# Mutating an antibody Fv against a bacterial DNA-binding protein

The target was a bacterial DNA-binding protein: MKYLIDTHIFLWMLFDETKLTEQAKKILSNINNEIYISLVSYWEISLKFSIGKIELEGIKPDELPDKAKDLGIQLLKITEYEVSTFYKLPRFEHKDPFDRLIIWQAINNNLILISKDKNFEDYLKFGLRLL

The starting Fv, with heavy (HC) and light (LC) chains each numbered sequentially, was: VH: EVQLVESGGGLIQPGGSLRLSCVVSGFTLWRPPYSWIRQAPGKGLEWVSVIFALGETSYADSVKGRFTISRDSSQNTLYLQMNSLRAEDTAVYYCARDLFRRHAWGQGTLVTVSS VL: DIQMTQSPSPLSASVGDRVTITCQASQDIGKKLNWYQQKPGKAPKLLIHDAEYLQAGVPSRFSGSGSGTDFTFTISSLQPEDIATYYCQQYYSTPYTFGGGTKVEIK

Structure prediction before any mutation:
């Protein structure tokens, strides 16, 4: 199965596994599942780190891709199609633009999104597959 | 809480083979790297091997070609297959998870290689 | 391979003393260095990761500093329970080599 993790799930895998649900732990621990992280997540982390909104306990954002590789997490690149068609994703509330682009990527790439954010359930009717 | 328990140590003659097991319990995320580290009696720590999430492995030169790290995530077990054992392989062998931040170490299992 | 040279070894000090252990890498490893404590008959315990960051539950008398090739581990006021051997380890590249260790004893 192919999964996309949101930014929080990624950070919890690295820094605080106790925040992962038991279902998420089982899926993420099965090395036969393909786990992706969006390039958007790295941009979000780097931005929030630079303004003091995220702490990485002694490492810098530019080290995270190597840590992801050590965990067997693959990069989901952004395509020009994805960013240029992003306007087609319906808005419900003033949601974080990083979250919305990650959702749009999950839909367009037919990936199951792993997230703990219940507000993402609003997108199920637009083709989001959510765990 | 993650617990690692090594087993399979014992007395073996030079040239023999032995397989160590490390059973991981209390946590099932197998994405972090896993390592074997050894400590000869009265000596310091020596890194032996690592296995990464997608199966890439690396070995210390002193064991390369003789030792093989592997895992079976369905049984929550890390293995070290040790072939062509030598007296200098005599050590307590530890398994460990996550070289980065979330370290868990086993209690160790003693391997003695002597005539 | 990256060699890790650790000093002093051994070290004797009195309760309350400031204890300093150094670790030198044979090449630049940035801050990718961990410090471990090992008590007799026990598995090693990670105290400090990435040269300076304490693991949860580690007393504040322990500290680390350094980057590049020169690293320092300090116990600000030695306590009886700090009798142990201390190791540095680089994780910049495999093989993830350890220093030779520093056995700390109470006078």
């Amino acid at each position: 199965m192919k999964y996309l993790i949101d930014t929080h799930i990624f950070l919890w895998m690295l820094f605080d596994e106790t925040k992962l649900t038991e279902q998420a732990k089982k899926i993420l621990s099965n090395i036969n599942n393909e786990i992706y992280i969006s390039l958007v997540s790295y941009w979000e982390i780097s931005l929030k780190f630079s303004i003091g909104k995220i702490e990485l306990e002694g490492i810098k954002p530019d080290e995270l891709p190597d840590k992801a590789k050590d965990l067997g997490i693959q990069l989901l690149k952004i395509t020009e199609y994805e960013v240029s068609t992003f306007y087609k994703l319906p808005r419900f509330e003033h949601k974080d633009p990083f979250d919305r682009l990650i959702i749009w990527q999950a839909i367009n790439n037919n990936l199951i999104l792993i997230s703990k954010d219940k507000n993402f359930e609003d997108y199920l009717k637009f083709g989001l597959r959510l765990l | 809480e993650v617990q690692l328990v090594e087993s399979g140590g014992g007395l073996i003659q030079p040239g023999g083979s032995l397989r160590l097991s490390c059973v991981v319990s209390g946590f099932t995320l197998w994405r972090p790297p896993y390592s074997w580290i050894r400590q000869a009696p009265g000596k310091g720590l020596e890194w032996v091997s690592v296995i990464f999430a997608l199966g890439e492995t690396s070995y210390a030169d002193s064991v390369k070609g003789r030792f093989t790290i592997s895992r079976d995530s369905s049984q929550n077990t890390l293995y070290l297959q040790m072939n062509s054992l030598r007296a200098e392989d005599t050590a307590v062998y530890y398994c460990a998870r996550d070289l980065f931040r979330r370290h868990a170490w086993g209690q160790g299992t003693l391997v003695t290689v002597s005539s | 391979d990256i060699q890790m040279t650790q000093s002093p070894s051994p070290l004797s000090a009195s309760v309350g003393d400031r204890v300093t252990i150094t670790c030198q890498a044979s090449q630049d490893i940035g801050k990718k260095l961990n410090w471990y404590q090992q008590k007799p008959g026990k598995a090693p315990k990670l105290l400090i990761h990435d040269a300076e960051y304490l693991q949860a539950g580690v007393p504040s008398r322990f500290s680390g500093s350094g980057s590049g090739t020169d690293f320092t581990f300090t116990i600000s006021s030695l306590q009886p329970e700090d009798i142990a051997t201390y190791y540095c380890q680089q994780y910049y590249s495999t093989p993830y080599t350890f220093g030779g260790g520093t056995k700390v004893e109470i006078k």

All structures and outcomes here were predicted computationally, and none was tested in an experiment.

## HC tryptophan 30 to phenylalanine

HC Trp30, in CDR-H1, only grazed target Ser29. The model suggested that phenylalanine enhanced recognition, and this mutant became the baseline. HC Phe30 hydrogen-bonded to Ser29 through its backbone, so the smaller ring may have helped by letting the loop settle differently.

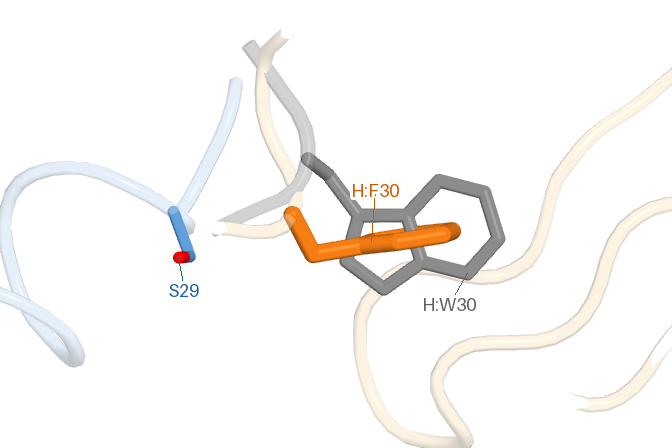
HC tryptophan 30 to phenylalanine beside target Ser29, with the old side chain gray, the new one orange and the target blue. Here and below, any dashes link polar atoms that lie close in one sampled model; only those that persist from model to model count as bonds in the text.

## HC phenylalanine 100 to tyrosine

HC Phe100, in CDR-H3, rested against target Leu14, Phe15, Ile59 and Lys67. The tyrosine mutant was predicted to bind more weakly than the baseline and was dropped. Tyrosine lost the Leu14 contact, and its hydroxyl probably suited this largely hydrophobic patch poorly.

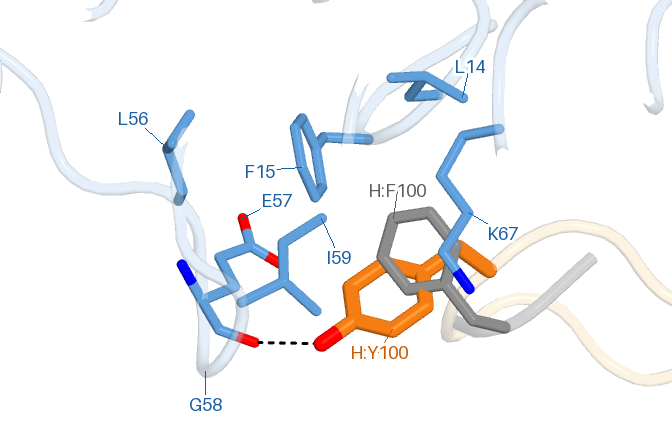
HC phenylalanine 100 to tyrosine near target Leu14, Phe15, Ile59 and Lys67.

## HC arginine 31 to methionine and HC phenylalanine 100 to methionine

HC Arg31, in CDR-H1, hydrogen-bonded to the target backbone at Leu28, Leu71 and Gly72, while HC Phe100 covered the hydrophobic patch. With both methionines in place, predicted binding was far looser, and the baseline stood. The complex could not be modelled reliably. Methionine lacks arginine's hydrogen-bond donors, a plausible cause, although either mutation could have been responsible.

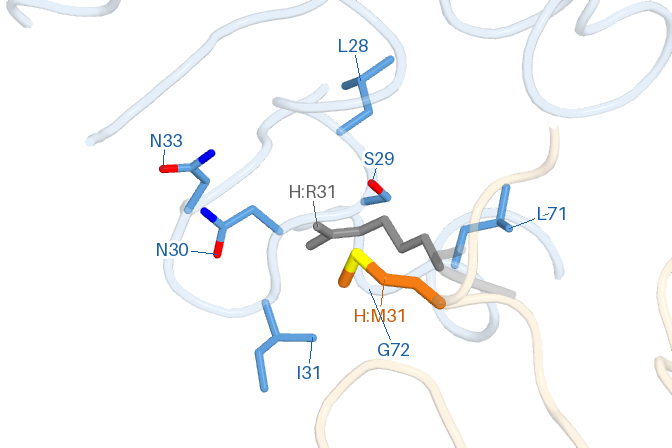
HC arginine 31 to methionine near target Leu28, Leu71 and Gly72.

## HC alanine 53 to isoleucine

HC Ala53, in CDR-H2, sat against target Leu71. The model indicated that isoleucine greatly hindered recognition, so alanine stayed. Isoleucine kept that contact and added target Ile31, leaving the decline unexplained by contacts alone. A branched side chain may have been too bulky here.

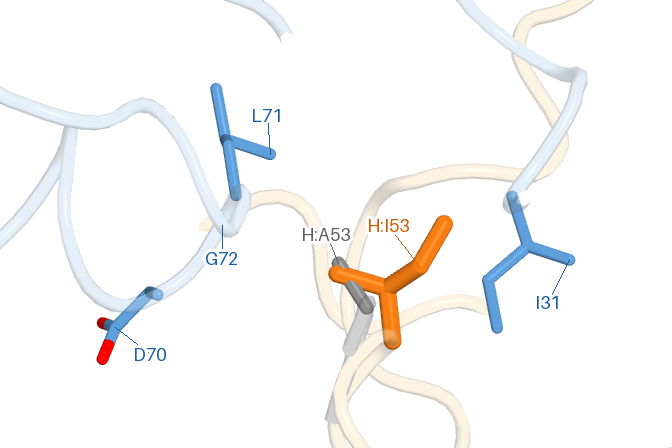
HC alanine 53 to isoleucine near target Ile31 and Leu71.

## HC arginine 97 to proline

HC Arg97, at the base of CDR-H3, formed a salt bridge with target Glu17. The proline mutant had weaker computed binding and was set aside. Proline made no lasting target contact, and HC Thr28 also lost its hydrogen bond to Glu17. Both the missing charge and the constrained backbone could have contributed.

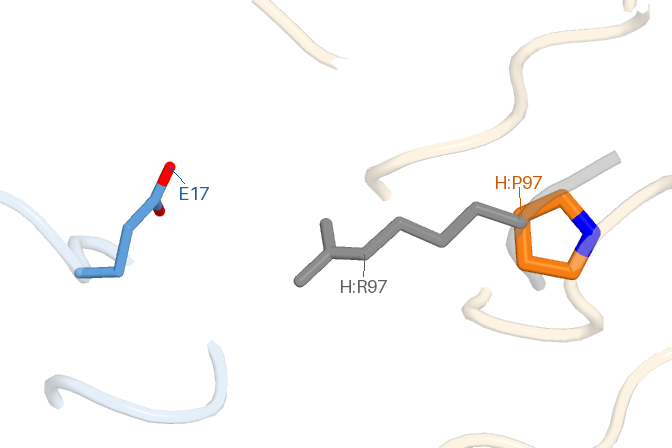
HC arginine 97 to proline near target Glu17.

## HC proline 33 to arginine and LC tyrosine 53 to methionine

HC Pro33, in CDR-H1, touched target Asp70, and LC Tyr53, in CDR-L2, hydrogen-bonded to the backbone of target Gly58. Once both were replaced, the Fv was expected to bind more loosely, and neither mutation was kept.

HC Arg33 formed a salt bridge with Asp70, while LC Met53 lay against Gly58 and Ile59 without the hydrogen bond. HC Arg31 also lost its contact with target Ile35 and its bond to the Leu71 backbone. These losses perhaps outweighed the new charge pair.

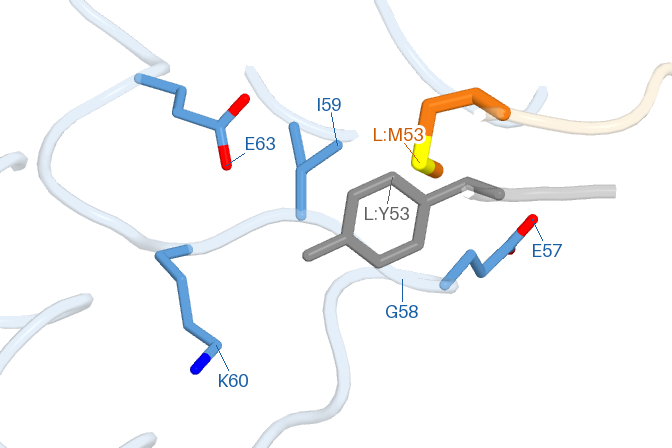
LC tyrosine 53 to methionine near target Gly58 and Ile59.

## HC phenylalanine 30 to leucine and HC arginine 101 to proline

The HC Phe30 backbone bonded to target Ser29, while HC Arg101, in CDR-H3, touched target Phe15 and paired with Glu57. The model suggested that these mutations severely hindered recognition, and both were discarded. The Ser29 bond and Glu57 salt bridge vanished, as did the bridge from HC Arg102 to target Glu17. Proline may have distorted CDR-H3, though its effect was not isolated.

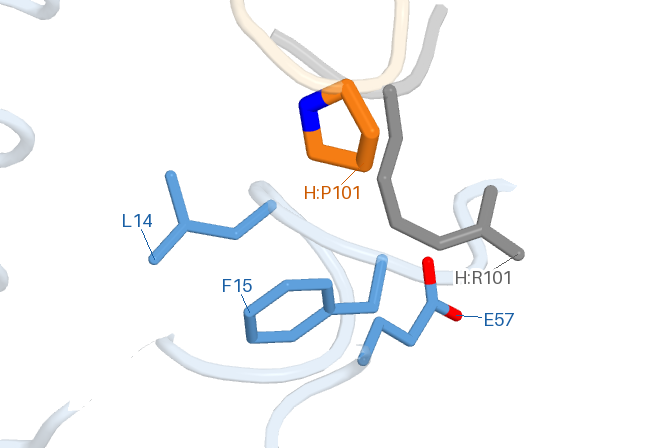
HC arginine 101 to proline near target Phe15 and Glu57.

## HC alanine 53 to lysine and HC leucine 99 to histidine

HC Ala53 contacted target Leu71, and HC Leu99, in CDR-H3, just brushed target Met13 and Leu14. This mutant was predicted to bind far more weakly, leaving the baseline unchanged. No dependable binding geometry emerged. Both mutations put polar groups beside hydrophobic surface, where shedding water would probably be costly.

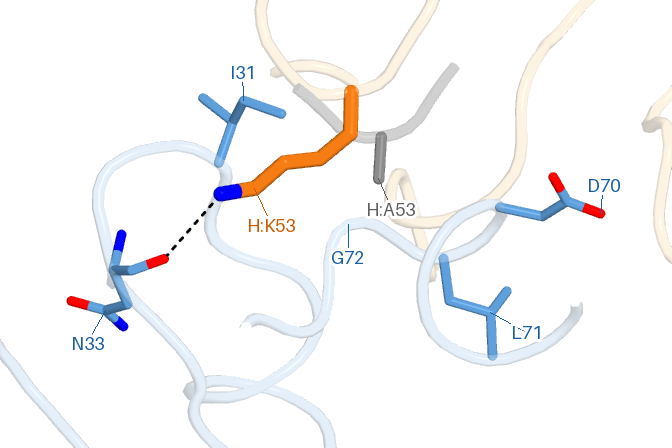
HC alanine 53 to lysine near target Ile31, Asp70 and Leu71.

## HC arginine 31 to lysine and HC proline 33 to asparagine

HC Arg31 bonded to the target backbone at Leu28, Leu71 and Gly72, and HC Pro33 met target Asp70. With lysine and asparagine installed, modelled binding was much looser, so neither was retained. The Fv's placement was too uncertain to assign contacts. Lysine preserves charge but lacks arginine's broad, flat array of donors, which may have mattered, as may the loss of proline's rigidity.

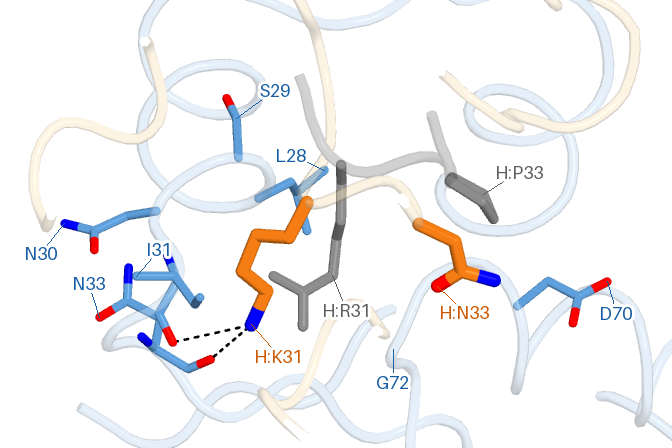
HC arginine 31 to lysine and HC proline 33 to asparagine near target Leu28, Asp70 and Gly72.

## HC leucine 54 to tryptophan

HC Leu54, in CDR-H2, lay against target Gly72. According to the model, tryptophan sharply hindered recognition, and leucine remained. The larger side chain gained no new partner, while HC Thr28 lost its bond to target Glu17 and HC Phe52 left target Asp70. Its bulk possibly shifted the Fv.

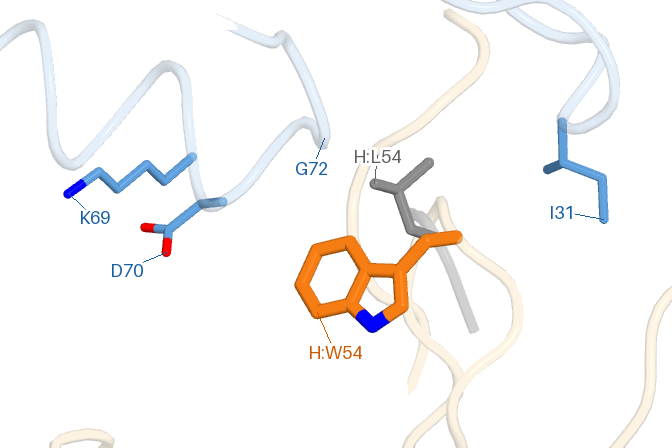
HC leucine 54 to tryptophan near target Asp70 and Gly72.

## HC leucine 99 to phenylalanine and HC phenylalanine 100 to leucine

HC Leu99 scarcely reached target Met13 and Leu14, whereas HC Phe100 contacted Leu14, Phe15, Ile59 and Lys67. The swapped mutant was predicted to bind more strongly and became the baseline.

HC Phe99 now pressed against target Leu14, Lys67 and Leu71, while HC Leu100 retained Leu14, Phe15 and Lys67. Together they probably covered the hydrophobic surface better, offsetting the loss of the salt bridge between HC Arg97 and target Glu17.

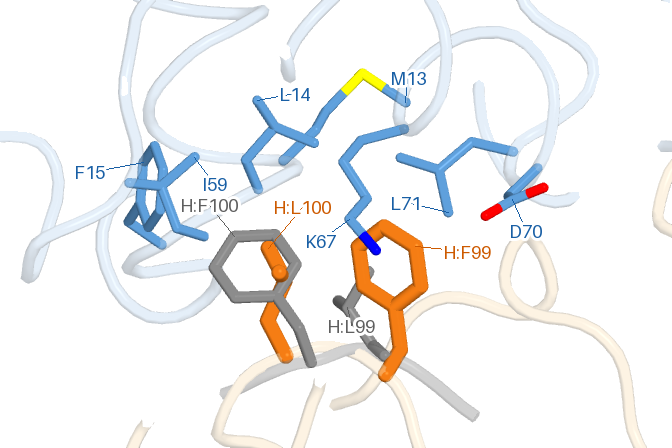
HC leucine 99 to phenylalanine and HC phenylalanine 100 to leucine near target Leu14, Phe15, Lys67 and Leu71.

## HC phenylalanine 27 to arginine and LC isoleucine 29 to valine

HC Phe27, in CDR-H1, touched target Thr18, Glu22 and Lys25, while LC Ile29, in CDR-L1, had no consistent target partner. After both mutations, the Fv was expected to bind about as before, and the baseline was kept. HC Arg27 formed a salt bridge with Glu22, and LC Val29 remained uninvolved. The bridge may simply have balanced the lost packing.

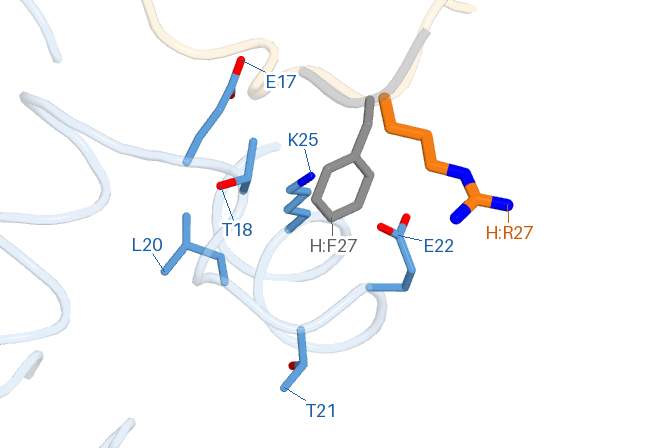
HC phenylalanine 27 to arginine near target Thr18, Glu22 and Lys25.

## HC phenylalanine 27 to arginine and HC phenylalanine 52 to leucine

HC Phe27 again started against target Thr18, Glu22 and Lys25, while HC Phe52, in CDR-H2, no longer made a stable target contact. The model suggested that this pair enhanced recognition, and both mutations entered the baseline.

HC Arg27 leaned on Glu22, formed a salt bridge with it and bonded to Lys25 through its own backbone. HC Arg102 gained a salt bridge to target Glu57 and a bond to the Phe15 backbone. HC Leu52 found no lasting target partner, so any contribution from it was presumably indirect.

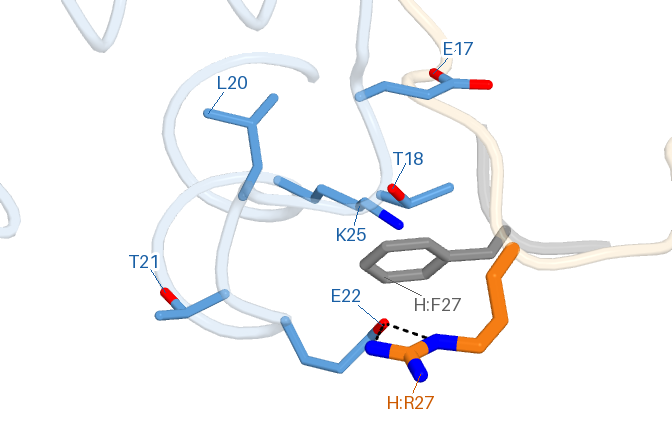
HC phenylalanine 27 to arginine near target Glu22 and Lys25.

## HC arginine 101 to leucine

In this baseline, HC Arg101 lay against target Glu57 without a salt bridge. The leucine mutant had far weaker computed binding and was rejected. Leucine still touched Glu57, but HC Arg102 switched its salt bridge from Glu57 to target Glu17. Leaving Glu57 without either arginine was a likely cost.

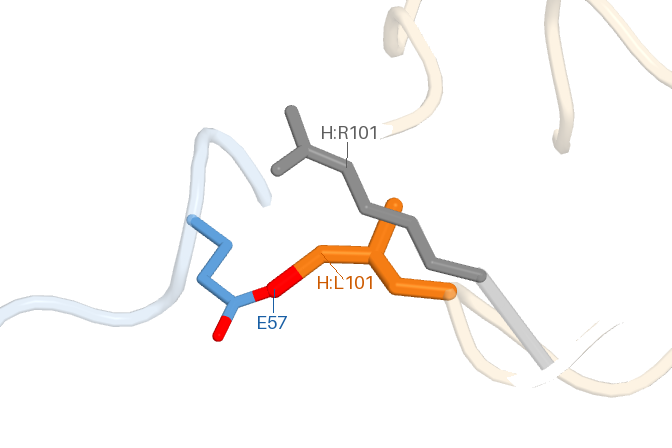
HC arginine 101 to leucine near target Glu57.

## HC aspartate 98 to leucine and HC arginine 101 to leucine

HC Asp98, in CDR-H3, had no persistent target contact, and HC Arg101 touched target Glu57. With both leucines introduced, predicted binding was far looser, and the baseline held. HC Leu101 moved onto target Leu14, Phe15 and Ile59, HC Leu98 remained unengaged, and CDR-H1 lost backbone bonds to target Lys25 and Ser29. Added hydrophobic contact apparently could not replace the polar interactions.

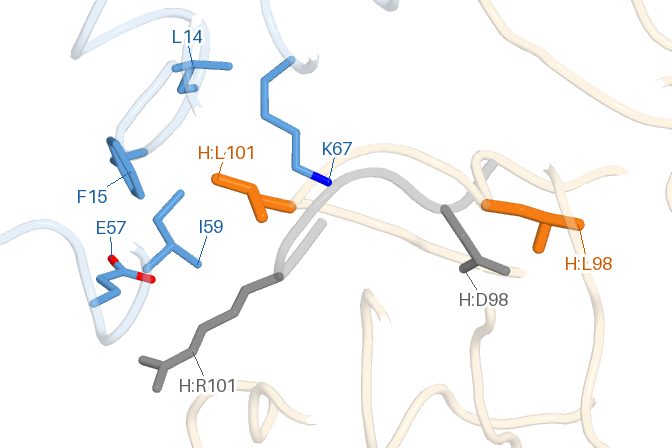
HC aspartate 98 to leucine and HC arginine 101 to leucine near target Leu14, Phe15, Glu57 and Ile59.

## The final design

The best design carried HC Arg27, Phe30, Leu52, Phe99 and Leu100, with LC unchanged. It was predicted to bind far better than the starting Fv, through a confidently modelled interface.

Its sequence was: VH: EVQLVESGGGLIQPGGSLRLSCVVSGRTLFRPPYSWIRQAPGKGLEWVSVILALGETSYADSVKGRFTISRDSSQNTLYLQMNSLRAEDTAVYYCARDFLRRHAWGQGTLVTVSS VL: DIQMTQSPSPLSASVGDRVTITCQASQDIGKKLNWYQQKPGKAPKLLIHDAEYLQAGVPSRFSGSGSGTDFTFTISSLQPEDIATYYCQQYYSTPYTFGGGTKVEIK

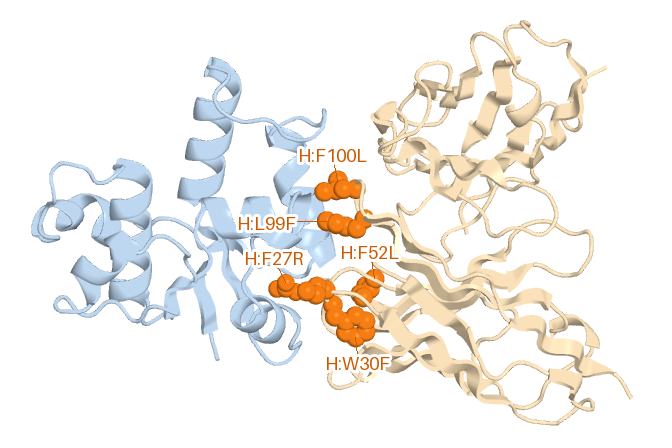
The final complex, with the target pale blue, the Fv pale orange and the mutated side chains as orange spheres.

## What this target wants from a binder

The predictions favored a hydrophobic center, with HC Phe99 and Leu100 covering target Leu14, Phe15, Lys67 and Leu71. Around it they favored arginines: HC Arg31 for the target backbone, HC Arg101 and Arg102 beside target Glu57, and, when accompanied by HC Leu52, HC Arg27 at target Glu22. Phenylalanine was preferred to tryptophan at HC position 30. LC Lys32 and Asp50 supplied complementary charges to the target's Asp66, Lys67 and Asp70, and LC Tyr53 hydrogen-bonded to target Glu63.

The predictions disfavored extra bulk at HC positions 53 and 54, tyrosine at 100, proline at 97 and loss of arginine at 101. Replacing HC Arg31 or putting histidine at HC position 99 also looked unfavorable, though each was tried only alongside another mutation.